The surface this nanobody covers is built around stretches of beta strand, bordered by loops and parts of helices. It mixes exposed backbone with aromatic, aliphatic and positively charged side chains, and it belongs to a TonB C-terminal domain-containing protein from Candidatus Defluviicoccus seviourii.

The target sequence, which may be just one domain of that protein: MPRYPPAARRRGIEGKVVLDVLVSAEGQALSVEIARSSGSSLLDEAARETVGRWRFRPAMREEEVVQARATVPVQFSLIAHAP

The starting nanobody: QVQLVESGGGLVQPGGSLRLSCAASGSNFRSNNMGWYRQAPGKQRELVAHITPGGIEIYADSVKGRFTISRDNAKNTVYLQMNSLKPEDTAVYYCNEAAPDGGIALFGDSGGDSSWGQGTQVTVSS

Here is the predicted structure of the unmutated complex.
Amino acid sequence: MPRYPPAARRRGIEGKVVLDVLVSAEGQALSVEIARSSGSSLLDEAARETVGRWRFRPAMREEEVVQARATVPVQFSLIAHAP
Amino acid sequence: QVQLVESGGGLVQPGGSLRLSCAASGSNFRSNNMGWYRQAPGKQRELVAHITPGGIEIYADSVKGRFTISRDNAKNTVYLQMNSLKPEDTAVYYCNEAAPDGGIALFGDSGGDSSWGQGTQVTVSS
């Protein structure tokens, strides 16, 4: 289960990270690169690690499974349960 | 205005299966990202599964191999097939719709630009 990075939570750091993921024909993340940083290395690295563990259904071209890149934006937001 | 209605939750024993459905209305369902999230009491909402308009499926590590997301564009419906359920899967499950460039919400509330359903309770208990 992914966790909000504790140092980022303590400091109130939020943001969006855009990742470029190379997805194998078997559905694994072969590479995960930061396409657009959140401005925080804490969030960027947490996103890379988290997305790298995700499983993807591989892309299909006609009836064949193919390796393909996916653009994956992820959002880090602290819970705002204002009444 | 998009409305999302989840169904299919319930009480099930460990090892059991459930299939959640989320019917969407009022938007470009075919063009949008759809996702399932869950939230246990006192915990942050977390991603379970995500499906893009192009059919790319993404799963949290905790559910890999057990859950399958799918979409039926003709019925404007997204599904979550949950197999081999465990007590730690107990949560309210929420359907989410986001624009193509919207971020997958890893934690907390993703803000006001996403559409969320009302949630459906899944309880896995002996």

Every structure and binding outcome here is computed, with nothing measured at the bench. Residues are numbered sequentially along each chain, not by an antibody scheme.

At the outset, the binder's CDR2 runs alongside target residues Trp54 to Arg57, while its CDR3 follows Pro73 to Ser77 and reaches the target's N-terminal stretch. Both loops make backbone hydrogen bonds with the target, as neighboring strands do in a sheet. At each step, a script introduces one or two mutations into the best design so far, which we call the parent.

Given p.Leu106Ile, the model expects improved binding, and this variant becomes the parent. In CDR3, Leu106 rests against the target's Trp54, Val74 and Phe76 and pairs its backbone with Gln75. Isoleucine trades Trp54 for Thr50, keeps the rest, and adds a backbone hydrogen bond with target Ser77. Its branch close to the main chain favors an extended conformation, which may suit this strand-like pairing.

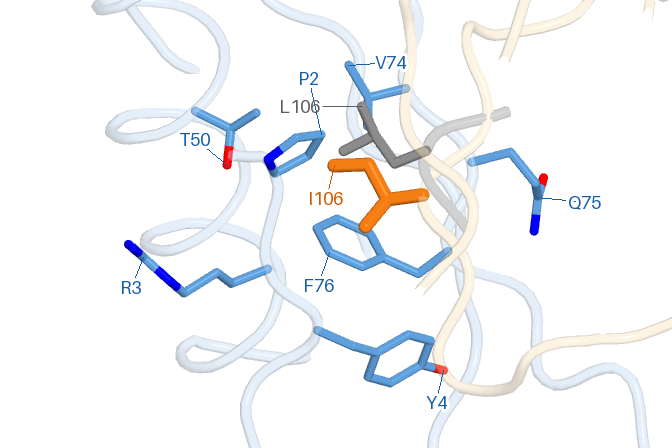
p.Leu106Ile near target Thr50, Val74 and Phe76, with the old side chain in gray, the new one in orange and target residues in blue. In every panel, a dashed line is a polar contact in that particular model; the text goes by what most predictions agree on, which may be fewer bonds.

With p.Ile58Tyr + p.Gly102Ser introduced, predicted affinity falls sharply. The model cannot place this variant reliably. In the parent, CDR2's Ile58 nestles against target Trp54 and Phe56, while CDR3's Gly102 only grazes Lys16 and Pro73. A tyrosine ring might crowd that aromatic patch, but this step cannot separate the two mutations.

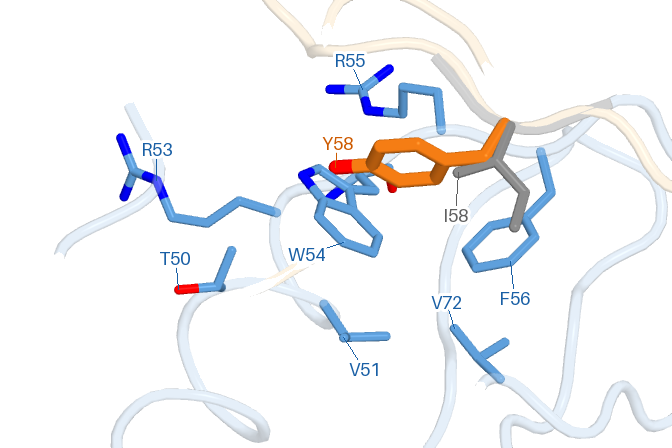
p.Ile58Tyr, laid onto the parent's pose, near target Trp54, Phe56 and Val72.

Seemingly, the p.Glu57Arg + p.Asp113Ser variant has lower predicted affinity than the parent. The binder's Glu57 forms a salt bridge with the target's Arg57. An arginine keeps the backbone pairing but sets positive charge against positive charge. That is the likelier cause, since binder position 113 merely brushes the target's tail before and after, although neither mutation is tested alone.

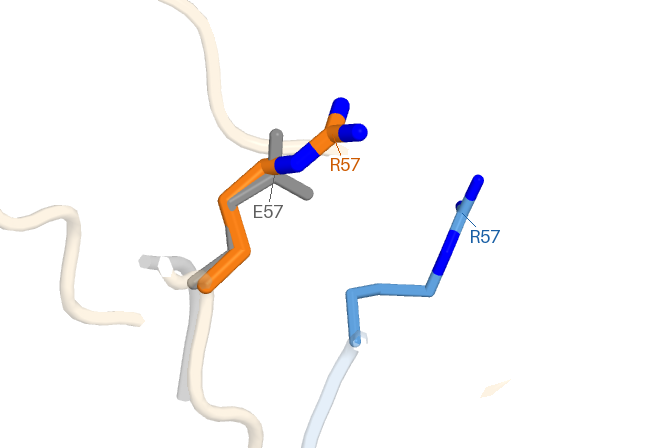
The binder's p.Glu57Arg beside the target's Arg57.

With p.Gly103Ile + p.Ser110Lys, the binder appears in the model to bind far less tightly. No dependable complex emerges. Both CDR3 positions have only glancing contacts in the parent, Gly103 with target Pro73 to Gln75 and Ser110 with Ile79. Isoleucine may not fit so near the strand, and lysine adds positive charge against an arginine-rich target. Either could contribute.

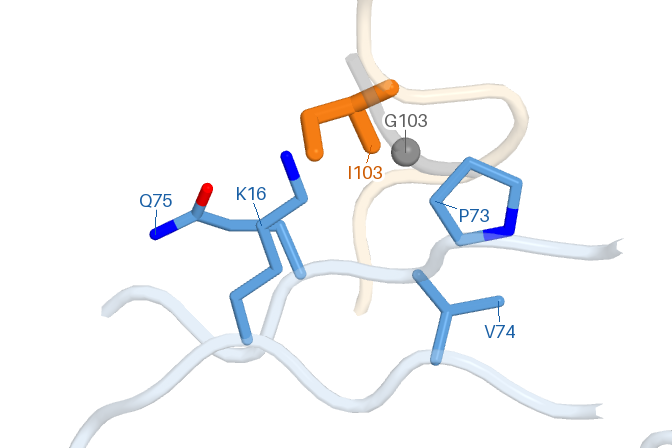
p.Gly103Ile near target Lys16, Pro73, Val74 and Gln75.

Given p.Tyr59Leu, the model expects greatly diminished binding. It finds no convincing arrangement of the two proteins. Tyr59, in CDR2, engages target Arg55 through a backbone hydrogen bond that leucine could also make, so the contacts do not explain the loss. Perhaps the ring helps hold this part of the nanobody in shape.

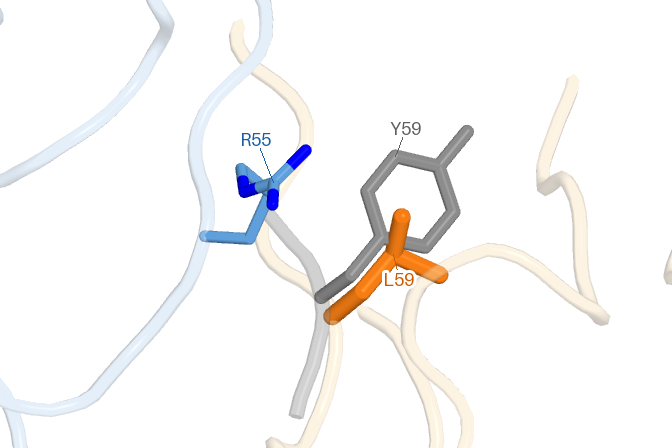
p.Tyr59Leu next to target Arg55.

With p.Ile106His introduced, computed affinity drops steeply. The parent's isoleucine lies among target Thr50, Val74 and Phe76, whereas the histidine variant has no trustworthy pose. A flat, polar ring is probably a poor match for this largely nonpolar spot.

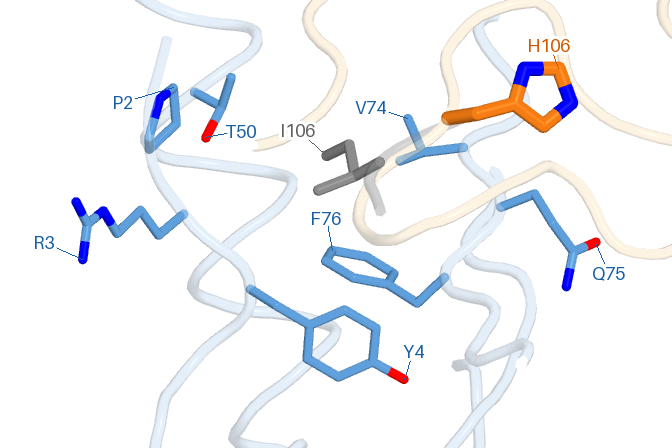
p.Ile106His near target Thr50, Val74 and Phe76.

The modelled affinity of p.Gly108Pro + p.Gly112Glu is lower than the parent's. The backbone of CDR3's Gly108 hydrogen-bonds to target Arg9 and Ser77. Proline leans on target Tyr4, Arg9 and Leu78 but makes neither bond, and its rigid ring and missing amide hydrogen may be why. Binder position 112 has no lasting contact in either form, though an indirect effect remains possible.

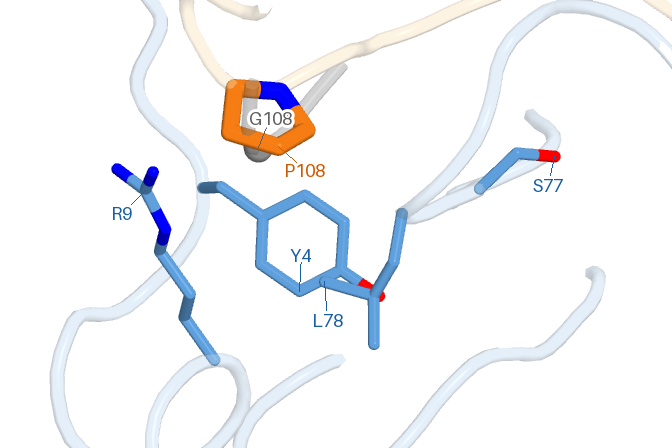
p.Gly108Pro among target Tyr4, Arg9, Ser77 and Leu78.

With p.Thr52Leu + p.Ile106Leu, the binder is predicted to bind more tightly, and both mutations pass into the new parent. Thr52 in CDR2 has no consistent contact, but leucine reaches target Val72, and the binder's nearby Ile56 now meets Ala70. Leu106 returns to its starting contacts, regaining target Trp54 and giving up Thr50 and the Ser77 bond. Since isoleucine was preferred there earlier, the added nonpolar contact from Leu52 is the more plausible source of the gain.

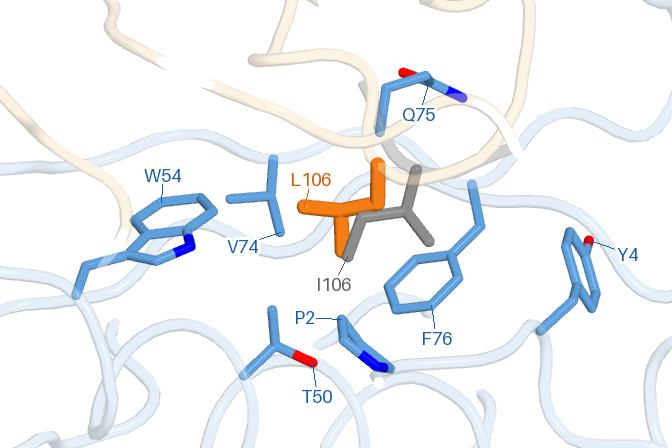
p.Ile106Leu near target Thr50, Trp54, Val74 and Phe76.

Given p.Ile58Tyr alone, the model expects much weaker binding. Isoleucine's fit against target Trp54 and Phe56 gives way to a complex the model cannot settle on. Tyrosine is therefore enough to do the damage without a mutation at binder position 102, perhaps through its bulk or its hydroxyl.

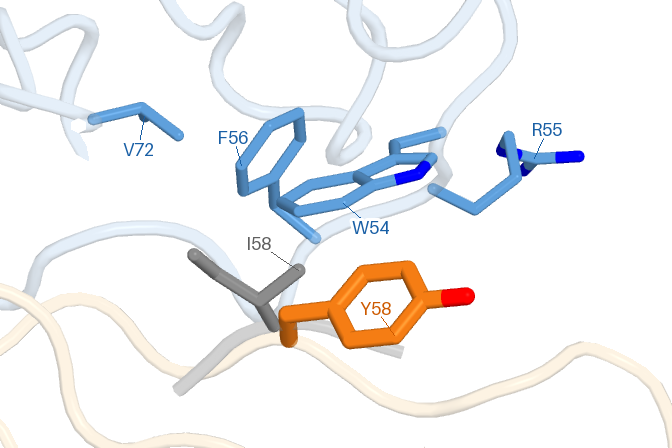
p.Ile58Tyr near target Trp54, Arg55, Phe56 and Val72.

With p.Ile58Leu introduced, predicted affinity also falls a long way. Again no reliable pose remains. Leucine matches isoleucine in size and is similarly nonpolar, so bulk and polarity cannot be the whole story. The site beside target Trp54 and Phe56 seems to need isoleucine's particular branching, or the strand conformation it encourages.

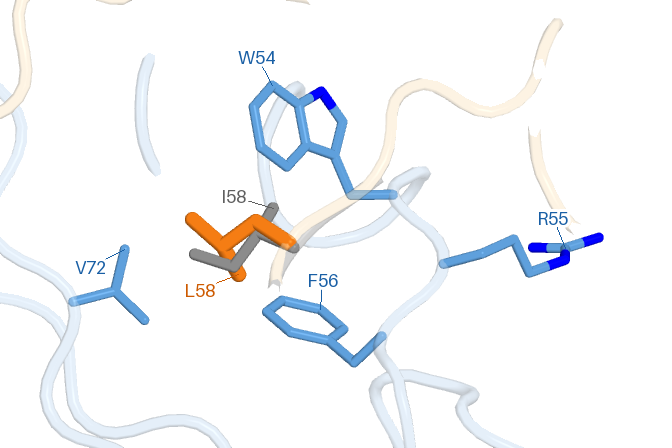
p.Ile58Leu near target Trp54, Phe56 and Val72.

The p.Gly103Ile variant has far lower computed affinity than the parent. Glycine skims target Lys16 and Pro73 to Gln75. With isoleucine, the binder shifts position: the new side chain lands on target Trp54, and the binder's Ile56 meets Phe56. These new contacts do not rescue it, suggesting that glycine's small size or flexibility lets CDR3 lie properly along the strand.

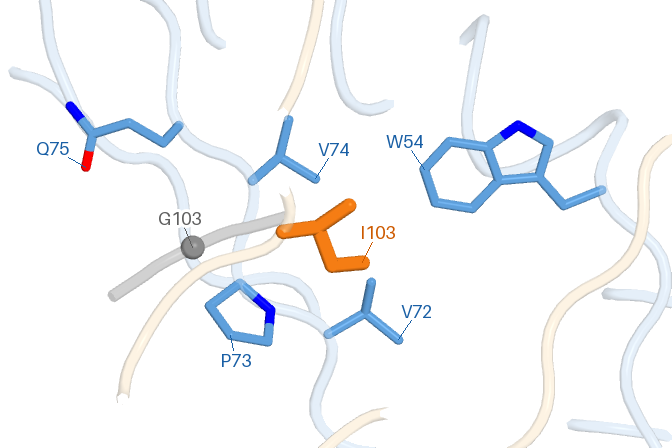
p.Gly103Ile near target Trp54 and Val72 to Gln75.

With p.Ile104Tyr + p.Gly111Thr, the binder appears to bind much less tightly in the prediction. Its placement becomes uncertain. In the parent's CDR3, Ile104 sits against target Trp54 and Val74 and pairs its backbone with Pro73 and Gln75, while Gly111 just brushes Ser77. Disturbing the well-connected Ile104 is the more obvious explanation, but the threonine cannot be excluded.

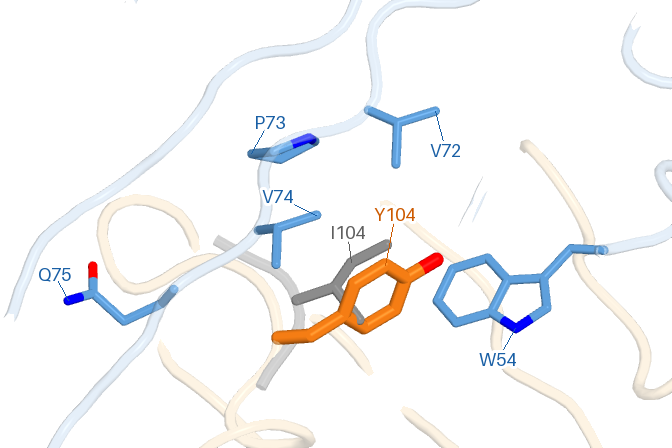
p.Ile104Tyr near target Trp54, Pro73, Val74 and Gln75.

Given p.Ile104Leu + p.Phe107Met, the model expects severely diminished binding. It offers no credible pose. This pair reshapes the binder's contact with target Trp54 and removes the CDR3 ring that rests on Pro2, Arg3, Tyr4 and Phe76. Both replacements are nonpolar, so shape may be the issue, though we cannot tell at which position.

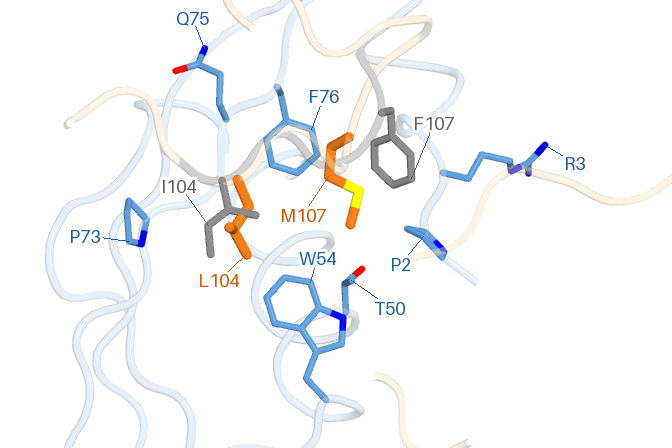
p.Ile104Leu + p.Phe107Met near target Pro2, Arg3, Trp54, Pro73 and Phe76.

With p.Ile104Phe + p.Phe107Ala introduced, modelled affinity falls heavily. The docking is again unreliable. Phenylalanine puts a ring where Ile104 fits against target Trp54 and Val74, and alanine has little to offer the target's N-terminal stretch. Replacing Ile104 is a common thread in these losses, but each time another mutation accompanies it.

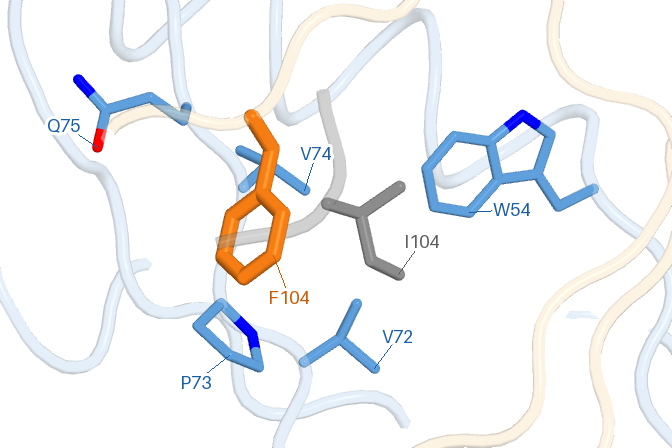
p.Ile104Phe, laid onto the parent's pose, near target Trp54 and Val72 to Gln75.

Predicted affinity for p.Leu52Asn + p.Ile58Phe is far below the parent's. The model gives no firm pose. In CDR2, a polar amide replaces the leucine touching target Val72, and a ring replaces the isoleucine beside Trp54 and Phe56. The result fits the earlier sensitivity of binder position 58, without isolating it.

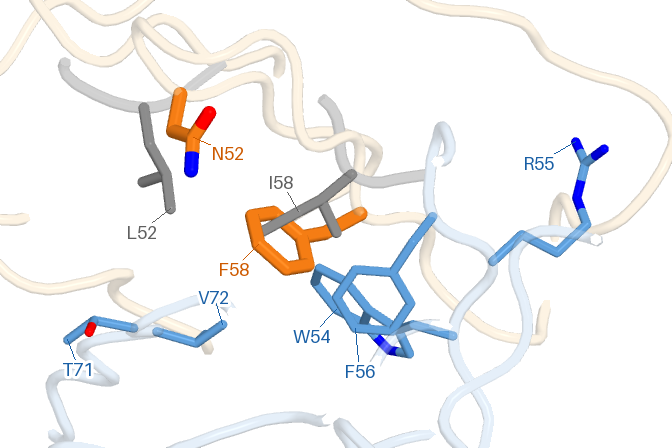
p.Leu52Asn + p.Ile58Phe near target Trp54, Phe56, Thr71 and Val72.

With p.Leu106Ile + p.Phe107Glu, the binder is expected to bind more tightly, and this pair carries forward as the parent. Ile106 leaves target Trp54 for Arg3 and Thr50, keeping Val74, Phe76 and the backbone bond with Gln75. Glu107 gives up most of phenylalanine's contacts but stays against target Tyr4 and forms a salt bridge with Arg9. An acid makes chemical sense at this positive edge, although isoleucine has helped on its own before and could account for the gain.

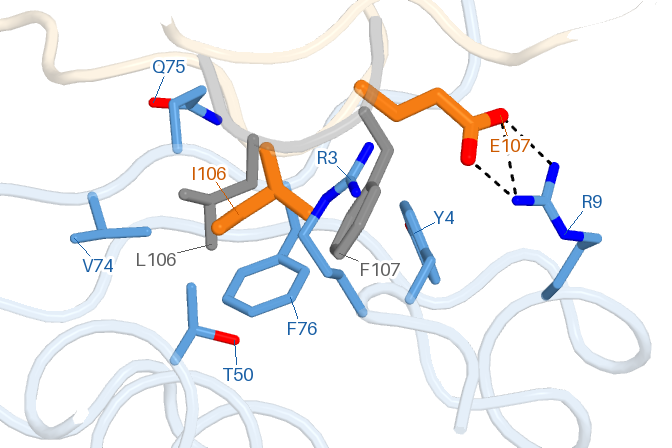
p.Leu106Ile + p.Phe107Glu near target Arg3, Tyr4, Arg9, Thr50, Val74 and Phe76.

Given p.Ile106Leu, the model expects diminished binding. Leucine regains target Trp54 but loses Arg3 and the backbone bond with Gln75. Next door, the binder's Glu107 loses both Tyr4 and its salt bridge to Arg9. New contacts from binder Gln1, Gly108 and Asp109, to target Pro83, Arg9 and Phe76 respectively, do not compensate. Isoleucine may thus help position its neighbor as well as fill its own site.

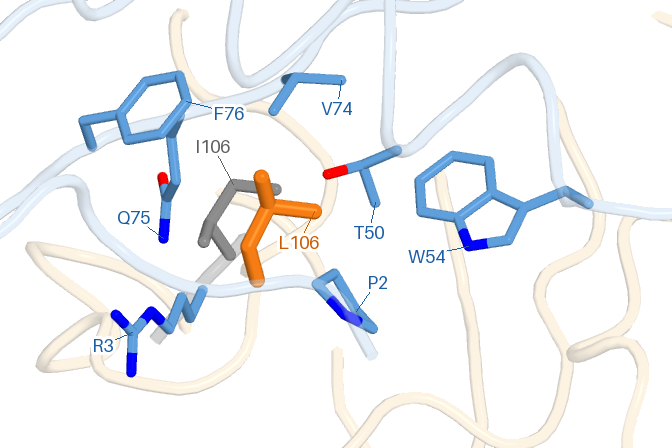
p.Ile106Leu near target Arg3, Thr50, Trp54, Val74, Gln75 and Phe76.

With p.Glu57Asp + p.Ile104Val introduced, predicted affinity holds about steady, so the parent stays. The binder's Asp57 preserves the salt bridge and backbone pairing with the target's Arg57. Val104 still touches target Trp54 and pairs with Pro73 and Gln75, and binder Ile56 picks up Phe56. Both side chains are shorter, but one keeps its charge and the other its branch near the backbone, which probably explains the tolerance.

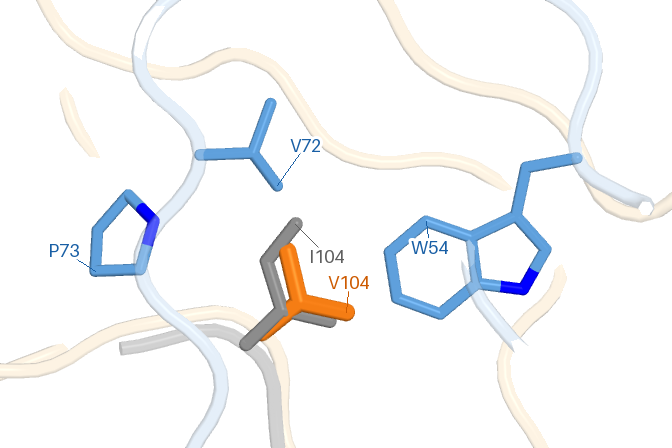
p.Ile104Val near target Trp54, Val72 and Pro73.

The p.Gly103Val + p.Gly111Asn variant has much lower modelled affinity than the parent. Val103 presses on target Lys16 and Gln75, and the binder's Asp101 exchanges its backbone hydrogen bond to Lys16 for a salt bridge. Meanwhile, binder Ile58 loses target Val72 and Ile106 loses Thr50. Asn111 only grazes target Ala80, having moved from glycine's faint contact with Gln75. Valine is not isolated here, but the result echoes isoleucine at 103.

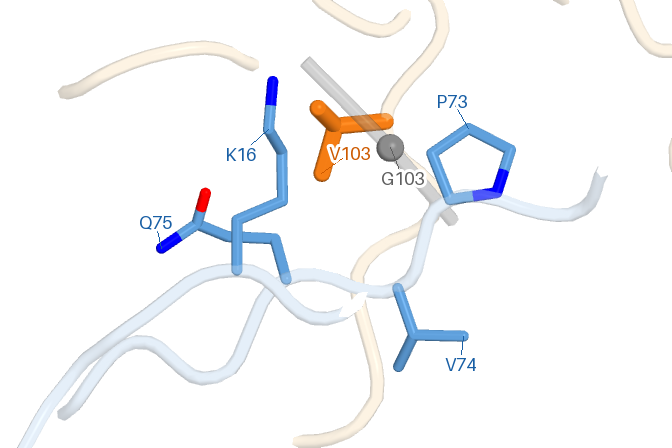
p.Gly103Val near target Lys16, Pro73, Val74 and Gln75.

The best design overall carries p.Thr52Leu + p.Leu106Ile + p.Phe107Glu. Its predicted binding is far better than the starting nanobody's, and its interface is modelled with confidence.

Its sequence: QVQLVESGGGLVQPGGSLRLSCAASGSNFRSNNMGWYRQAPGKQRELVAHILPGGIEIYADSVKGRFTISRDNAKNTVYLQMNSLKPEDTAVYYCNEAAPDGGIAIEGDSGGDSSWGQGTQVTVSS

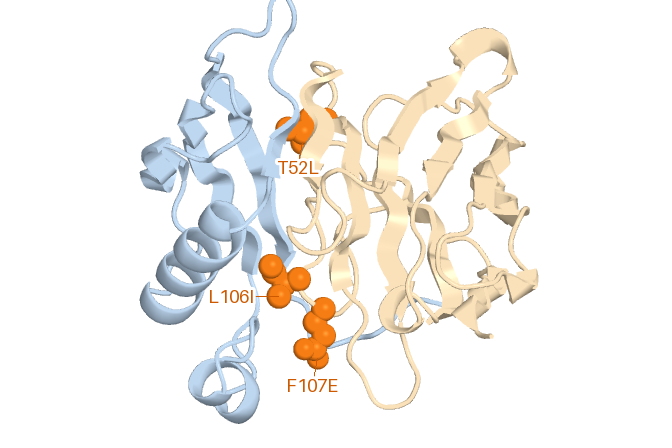
The final complex, with the target in pale blue, the binder in pale orange and the side chains that differ from the start as orange spheres.

For this target, the predictions favor a binder that pairs its backbone along two strands, with CDR2 positions 57 and 59 facing target Arg57 and Arg55, and CDR3 positions 104 and 106 following Pro73 to Gln75. The nonpolar center suits side chains that branch close to the backbone. That means isoleucine at binder position 58 against target Trp54, Phe56 and Val72, isoleucine or valine at 104 against Trp54, and isoleucine at 106 against Thr50, Val74 and Phe76. Leucine at 52 appears to extend that contact toward target Val72 and Pro73.

Around the edge, the predictions favor acids facing the target's arginines: glutamate or aspartate at binder position 57 for Arg57 and, less certainly, glutamate at 107 for Arg9. In the final model, framework Asp61 likewise bridges to target Arg55. They also favor keeping the binder's Tyr59 and Gly103, and probably Gly108. The changes to avoid are rings at binder positions 58, 104 and 106, positive charge at 57, and bulk at 103. Even leucine for isoleucine deserves caution, because on this surface the predictions respond to shape as well as greasiness.